Mutations in a minibinder against a Roadblock/LAMTOR2 domain

A serine on a β-strand of the target anchored the site, pairing its backbone with a strand of the binder. The target was a Roadblock/LAMTOR2 domain-containing protein from a hydrothermal vent metagenome, and the binder had 65 residues. All structures and binding outcomes here were predicted, and none was measured.

Target sequence: MVDISLFDEIAKVNGYMGAVLSDYTGEVLVSDTGKIKKLDETSMHFNETFRTLHELTDSLGLGHMHTMDVKADNATVIMACSGMDARVHLHAFVIMSKNGSHALAKIALDNIITKSMKELSA

Starting binder: GVTLDVRKEDADAAQAILRRLGVRFERQPETEKSVRFDMDADDAAVRRVKRAAVEEGIAFVVNRN

Modelled complex:
């Protein structure tokens, strides 16, 4: 279904440290943790947090949340989801160094989700 | 079935993980970019394989068929 080269483009973005693609249950489908050895456990916690924020924005009438940035001292985590209308609900995130190209990373992350929805929706 | 795909340069390390964890598998002929392992594994075994691959820095794809 999805290919190992799925992350090749995002891995070229300056500041890339690692990325994970998961399904709606939090099951990891694709992982490139690169320099971050504990990312598998952390990814579950990020997915849980993302789902909670989805529910909050929906309950407040703000609409469905589709992206979140978590800025820390040394890195930014950018998270995205496939949206409510997708037949396959996917969550993905990338970890970027603080001096990296965050806007390019977000575009690449959105492309990963779009390609993965296409491959998994068949 | 459950398949594990890894980059060609990581195939021997991935196979060592599967053997260490006692996961039965059939290694498929390599493709242009990757090597596939057809695993006979329950969900708990798959999670252990994923964790070990992350700890060793191996990028992977898991597909269910």
């Amino acid at each position: 279904m999805v290919d190992i080269s799925l992350f090749d483009e995002i891995a070229k973005v300056n500041g890339y440290m690692g990325a994970v693609l998961s399904d709606y249950t939090g099951e990891v489908l694709v992982s490139d943790t690169g320099k971050i050895k504990k990312l598998d456990e952390t990814s579950m916690h990020f997915n849980e947090t993302f789902r909670t924020l989805h529910e909050l924005t929906d309950s407040l009438g703000l609409g469905h949340m589709h992206t979140m940035d978590v800025k820390a001292d040394n890195a930014t985590v950018i998270m995205a989801c496939s949206g409510m209308d997708a037949r396959v609900h996917l969550h993905a995130f990338v970890i970027m160094s603080k001096n990296g190209s965050h806007a390019l990373a977000k575009i690449a992350l959105d492309n990963i989700i779009t390609k993965s929805m296409k491959e998994l929706s068949a | 079935g459950v398949t594990l795909d890894v980059r060609k340069e990581d195939a021997d390390a991935a196979q060592a993980i599967l053997r260490r964890l006692g996961v039965r598998f059939e290694r498929q002929p390599e493709t242009e970019k990757s090597v596939r392992f057809d695993m006979d594994a329950d969900d708990a075994a798959v999670r252990r394989v994923k964790r070990a691959a992350v700890e060793e820095g191996i990028a992977f794809v898991v597909n269910r068929n």

At the start, binder F60 and V62, in strand 4, formed backbone hydrogen bonds with target S31 and L29. Binder V61 and N63 lay against the target's N-terminal segment. Salt bridges joined binder R7 to target D8, and binder K50 and R64 to target E27. Every mutation was made in the binder, and each design was compared with its parent, the best design up to that point.

Design 1. For the F60W variant, the predicted strength of binding grew greatly. The phenylalanine, in strand 4, had rested on target V28 and S31. Tryptophan kept those contacts and the backbone pairing, and also reached target L29 and V30, so its broader ring probably covered more of this largely nonpolar strand. Binder D5 and R7 gained contacts near the target's N-terminus as well. This design became the parent.

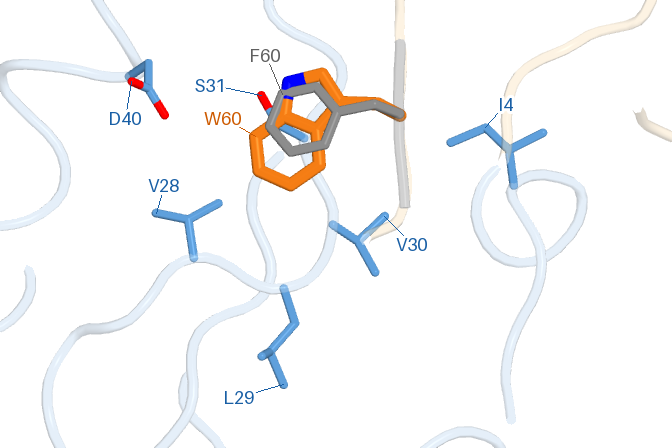
F60W beside target V28, L29, V30 and S31, with the old side chain gray, the new one orange and target residues blue. Here and below, any dashes link polar atoms that lie close in one sampled model; the text follows the consensus of the predictions, so the two can differ.

Design 2. The D5N/V54S variant showed improved predicted binding to the target. In strand 1, asparagine kept the aspartate's hydrogen bond to the target I4 backbone and added one to target D3, while removing a negative charge beside that acid. In helix 2, serine hydrogen-bonded to target D40, which valine had only touched. Binder S34 also gained a hydrogen bond to target D3. Both mutations offered donors to acidic residues, but their shares of the gain could not be separated. Both were carried forward.

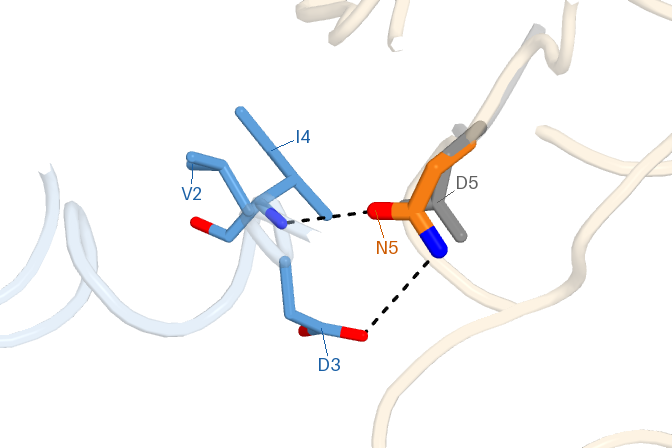
D5N beside target V2, D3 and I4.

Design 3. The S34V variant, set against the parent, was predicted to be a weaker binder. The loop serine had hydrogen-bonded to target D3, whereas valine could only lean on it, and binder N5 lost its hydrogen bond to the same residue. A new salt bridge from binder K33 to target D8 apparently did not make up for this. The mutation was dropped.

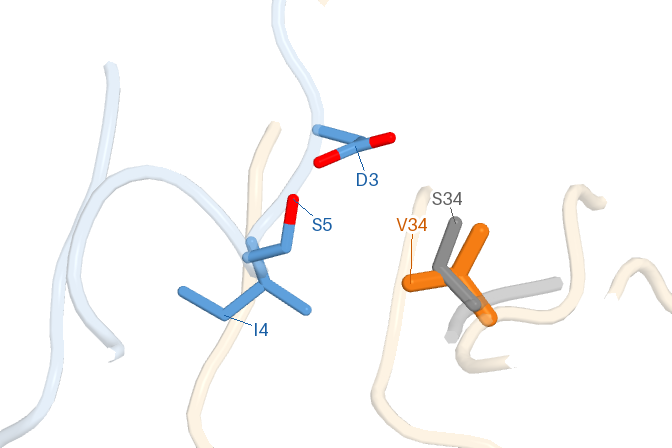
S34V beside target D3, I4 and S5.

Design 4. With E26V and S34V, computed binding came out weaker than for the parent. Binder position 26, in strand 2, had no lasting contact with the target as either residue. The contact changes repeated those of S34V alone, which pointed again to the lost hydrogen bonds to target D3. Neither mutation was kept.

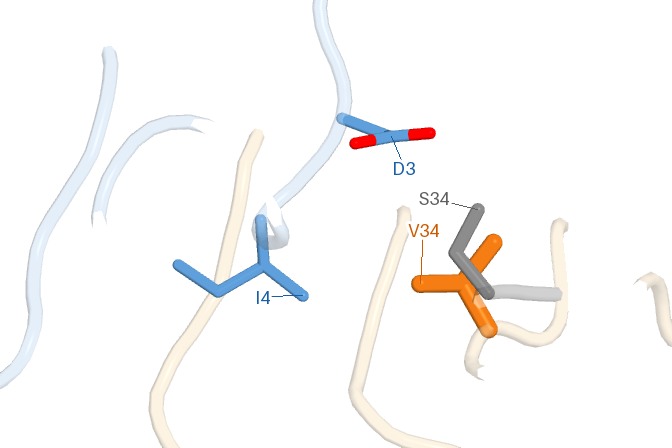
S34V beside target D3 and I4.

Design 5. E26V was next examined alone, and the prediction was that it did essentially nothing to binding. Neither glutamate nor valine engaged the target from this position, which supported S34V as the cause of the previous loss. The parent was retained.

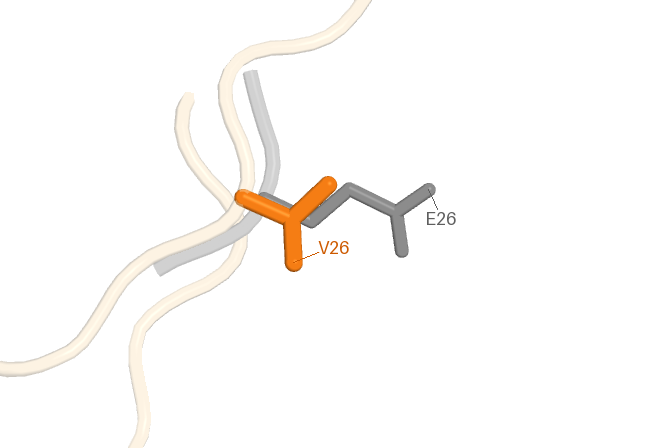
E26V, with no target residue close enough to be drawn.

Design 6. In the model, A59I and W60Y rendered the binder far less sticky toward the target. Isoleucine, in the loop before strand 4, still touched target D32 but lost the alanine's contact with target I4. Tyrosine gained a hydrogen bond to target D40 but no longer covered target L29 and V30. Binder N5 also lost its hold on target D3 and I4. Either mutation could have contributed, and both were discarded.

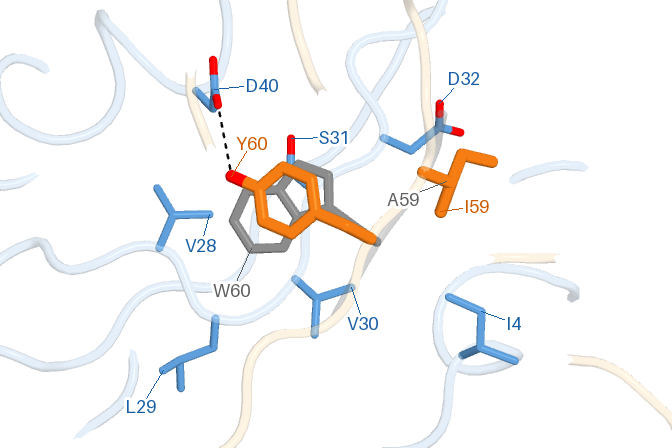
W60Y and A59I beside target I4, V28 to D32, and D40.

Design 7. For the N5T variant, the predicted strength of binding shrank sharply. Threonine packed against target I4 but lost the asparagine's hydrogen bonds to target D3 and the I4 backbone. Binder R7, K33 and S34 lost contacts in the same region. The short, branched side chain was probably unable to support this polar network, and N5 stayed.

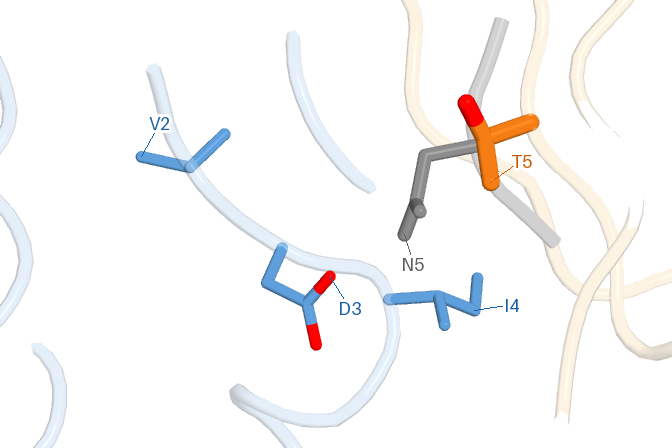
N5T beside target V2, D3 and I4.

Design 8. The R7E variant showed greatly reduced predicted binding to the target. The loop residue still touched target I4, but its salt bridge with target D8 gave way to a close approach of two negative charges, the likely cause. Binder K33 paired with target D8 instead, while binder N5 lost contact with target D3. Arginine was retained.

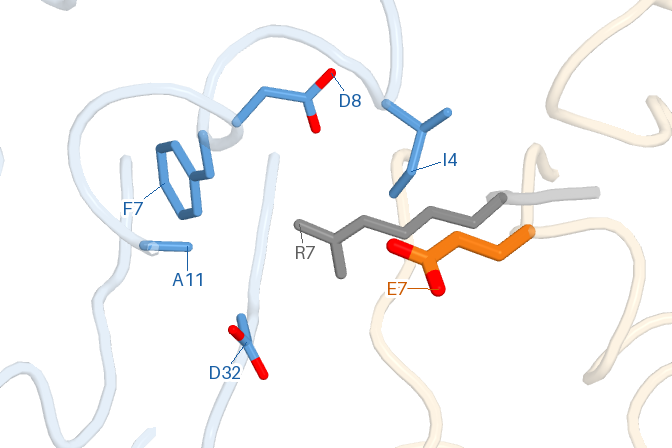
R7E beside target I4, F7, D8, A11 and D32.

Design 9. The S54K/N65V variant, set against the parent, was predicted to be a much weaker binder. Lysine gave up the serine's hydrogen bond to target D40, but packed against target T33, K37 and D40, bonded to the K37 backbone and formed a salt bridge with target E41. The C-terminal valine settled on target M1, which asparagine had only grazed. These added contacts did not explain the loss, and neither mutation was kept.

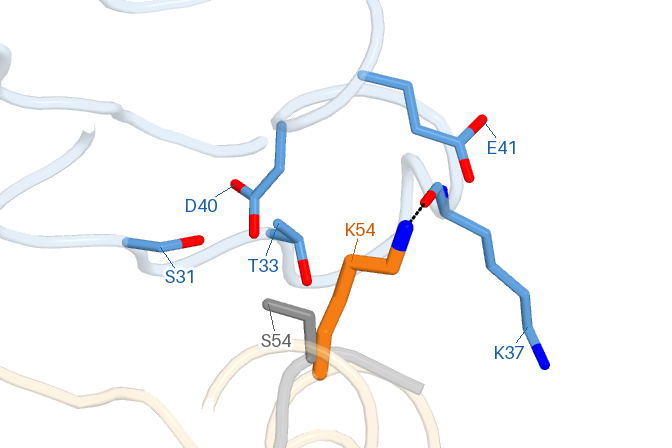
S54K beside target T33, K37, D40 and E41.

Design 10. With W60Y alone, computed binding came out weaker than for the parent. Tyrosine preserved the backbone pairing with target S31 and the packing on target V28 but, like the original phenylalanine, fell short of target L29 and V30. Ring size therefore seemed to matter. The loss was smaller than in design 6, suggesting that A59I had added a cost there. Tryptophan stayed.

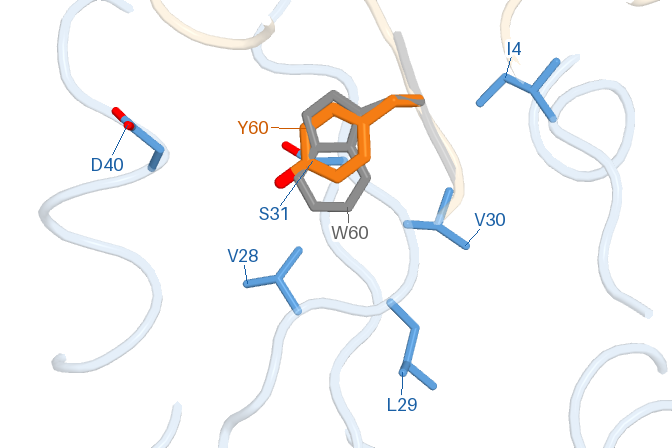
W60Y beside target V28, L29, V30, S31 and D40.

Design 11. N5E and V61A were examined together, and the predicted call was little change in binding. Glutamate kept the bond to the target I4 backbone, but both it and binder S34 lacked the parent's hydrogen bonds to target D3. In strand 4, alanine touched target D3 and V30, where valine had touched target V2, I4 and V30. The mutations might have been individually neutral or might have cancelled. The parent was retained.

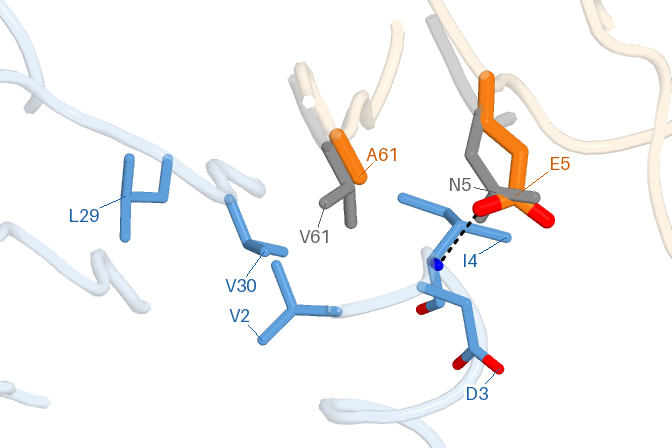
V61A and N5E beside target V2, D3, I4, L29 and V30.

Design 12. In the model, V62I rendered the binder no more or less sticky toward the target. This strand 4 position bound target L29 through its backbone, which either side chain allowed, and the extra methyl group found no new contact. It was not adopted.

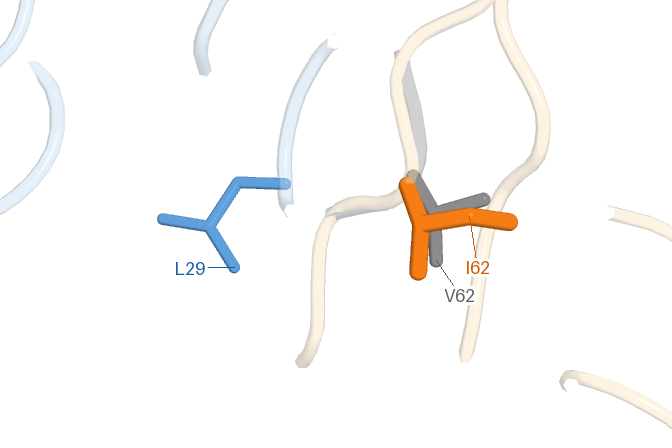
V62I beside target L29.

Design 13. For the R7K/A59E variant, the predicted strength of binding fell steeply. No reliable bound arrangement emerged, so new contacts could not be assigned. In the parent, these loop positions both touched target I4, with R7 bridging to target D8 and A59 lying against target D32. Glutamate might have been repelled by that aspartate, or lysine might have been a poor substitute for arginine. Both were discarded.

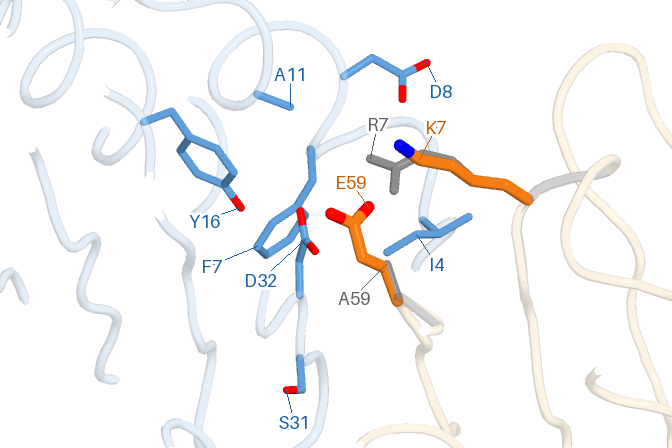
A59E and R7K, laid onto the parent's pose, beside target I4, F7, D8 and D32.

Design 14. The V61A variant showed improved predicted binding to the target. Alanine kept the valine's contacts with target V2, I4 and V30 and added target D3, although binder W60 lost touch with target V30. A smaller side chain plausibly let the target's N-terminal segment sit more comfortably against strand 4. The result also implied that N5E had offset this benefit in design 11. This design became the parent.

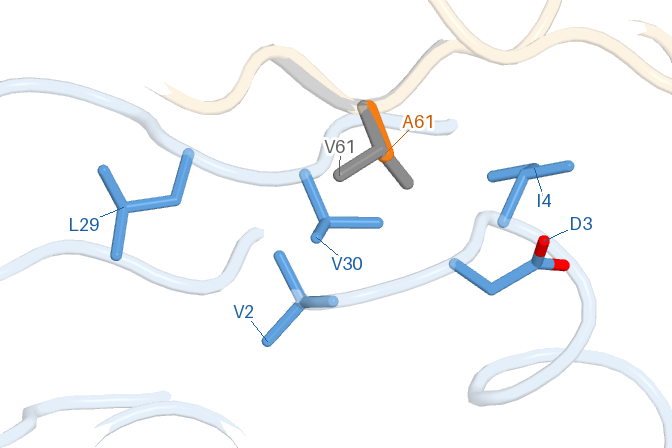
V61A beside target V2, D3, I4, L29 and V30.

Design 15. The A59L variant, set against the new parent, was predicted to be a roughly equivalent binder. Leucine kept the loop's contacts with target I4 and D32 and reached target F7, but binder S34 lost its hydrogen bond to target D3. The added nonpolar packing may have balanced that loss. Alanine was retained.

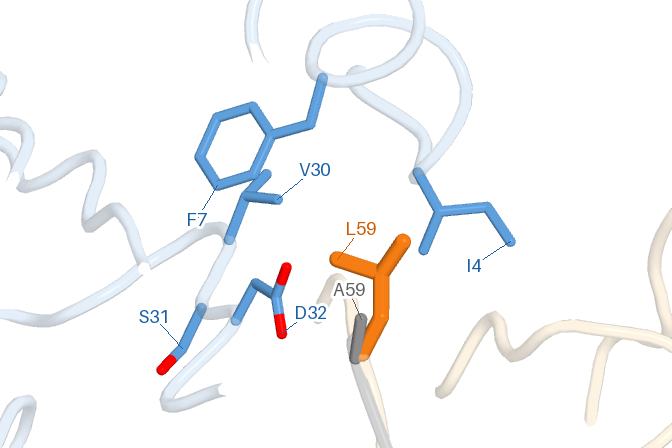
A59L beside target I4, F7 and D32.

Design 16. With S54T and A61F, computed binding came out far weaker than for the parent. Threonine touched target D40 without the serine's hydrogen bond. Phenylalanine met the same target residues as alanine, but binder N63 lost its packing on target M1 and V2 and its bond to the V2 backbone. The ring may have pushed the target's N-terminus away, although S54T could also have contributed. Neither was kept.

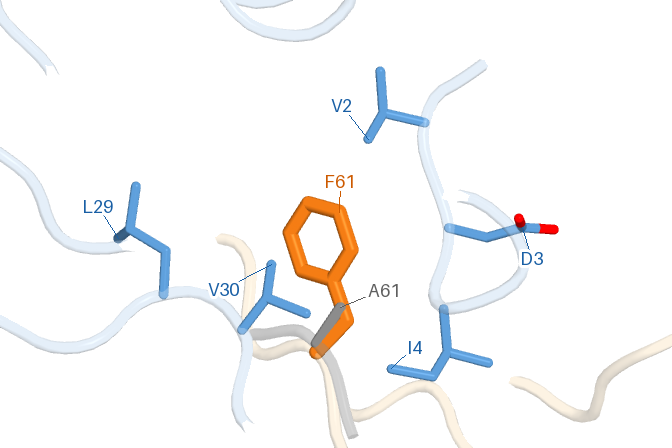
A61F beside target V2, D3, I4, L29 and V30.

Design 17. A61Q was examined next, and the prediction was a large reduction in binding. Glutamine touched target V2, D3, I4 and V30 as alanine had, but binder N63 no longer packed on target V2. A longer, polar side chain with no hydrogen bond to the target probably fitted this mostly nonpolar spot poorly, in keeping with the preference for alanine over valine. The mutation was dropped.

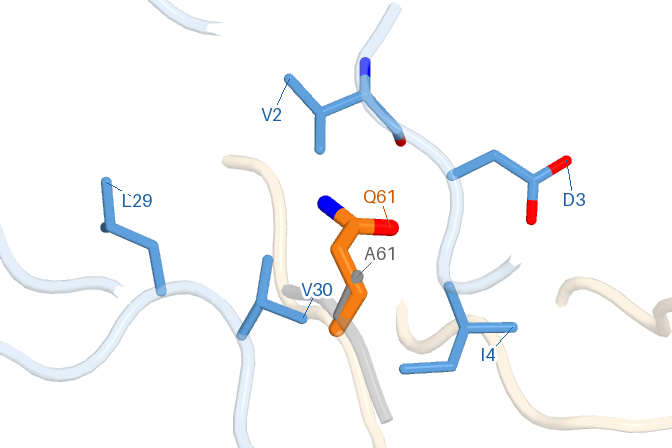
A61Q beside target V2, D3, I4, L29 and V30.

Design 18. In the model, E55L and R64Q left the binder about as sticky toward the target as before. Position 55, in helix 2, had no stable target contact as either residue. Glutamine in strand 4 gave up the arginine's salt bridge with target E27. That bridge therefore appeared dispensable, perhaps because binder K50 also paired with E27, though compensation by E55L was not excluded. The parent was retained.

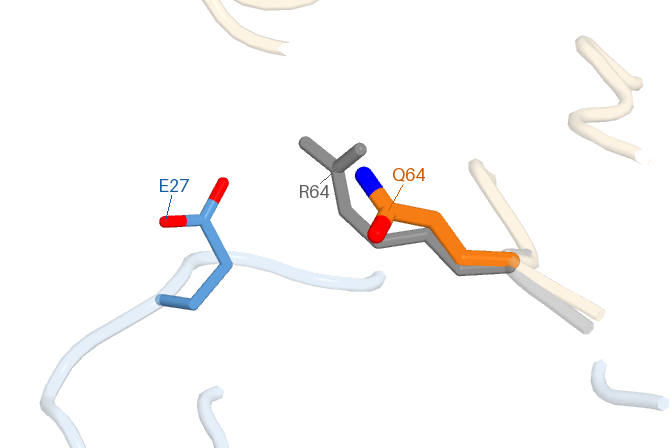
R64Q beside target E27.

Design 19. For the W60M variant, the predicted strength of binding shrank sharply. Methionine kept the backbone hydrogen bond to target S31 but none of the tryptophan's packing on target V28, L29 and S31. A flexible chain apparently could not replace a broad, flat ring, and tryptophan was retained.

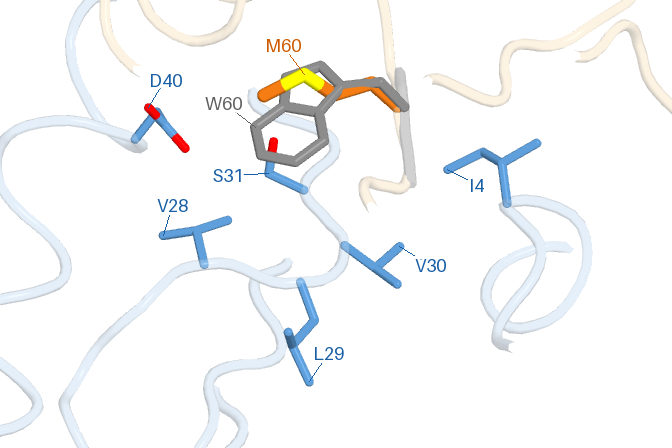
W60M beside target V28, L29, V30 and S31.

The best design overall was design 14, which carried D5N, V54S, F60W and V61A. Its interface was modelled with confidence, and it was predicted to bind far better than the starting binder.

Final binder: GVTLNVRKEDADAAQAILRRLGVRFERQPETEKSVRFDMDADDAAVRRVKRAASEEGIAWAVNRN

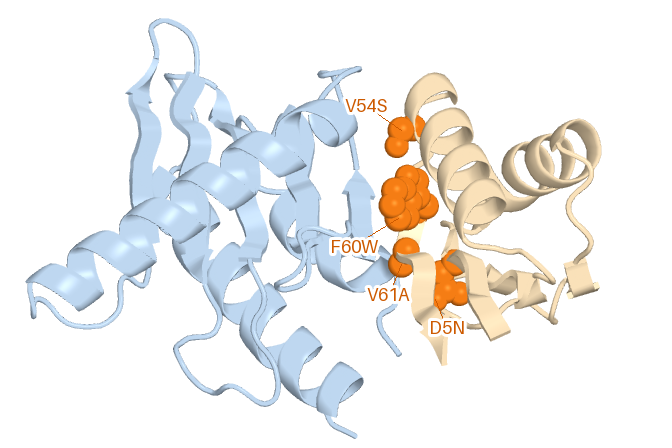
The final complex, with the target pale blue, the binder pale orange and the side chains that differ from the start as orange spheres.

The predictions favored a binder that paired its backbone with target L29 and S31 through positions 62 and 60. Position 60 did best with the large ring of tryptophan across the target strand, and position 61 with a small alanine against target V2, I4 and V30. Around the target's acids, they favored neutral hydrogen-bond donors, N5 and S34 near target D3, and a positive R7 facing target D8. Binder S54 bonded to target D40 but was never tested alone, and the bridge from binder K50 to target E27 was never tested at all. Binder positions 26, 55, 62 and 64 tolerated the mutations tried, and position 59 accepted leucine. The changes to avoid, by these predictions, were smaller side chains at 60, larger ones at 61, an acid at 7, and branched residues at 5 or 34 that gave up hydrogen bonds to target D3.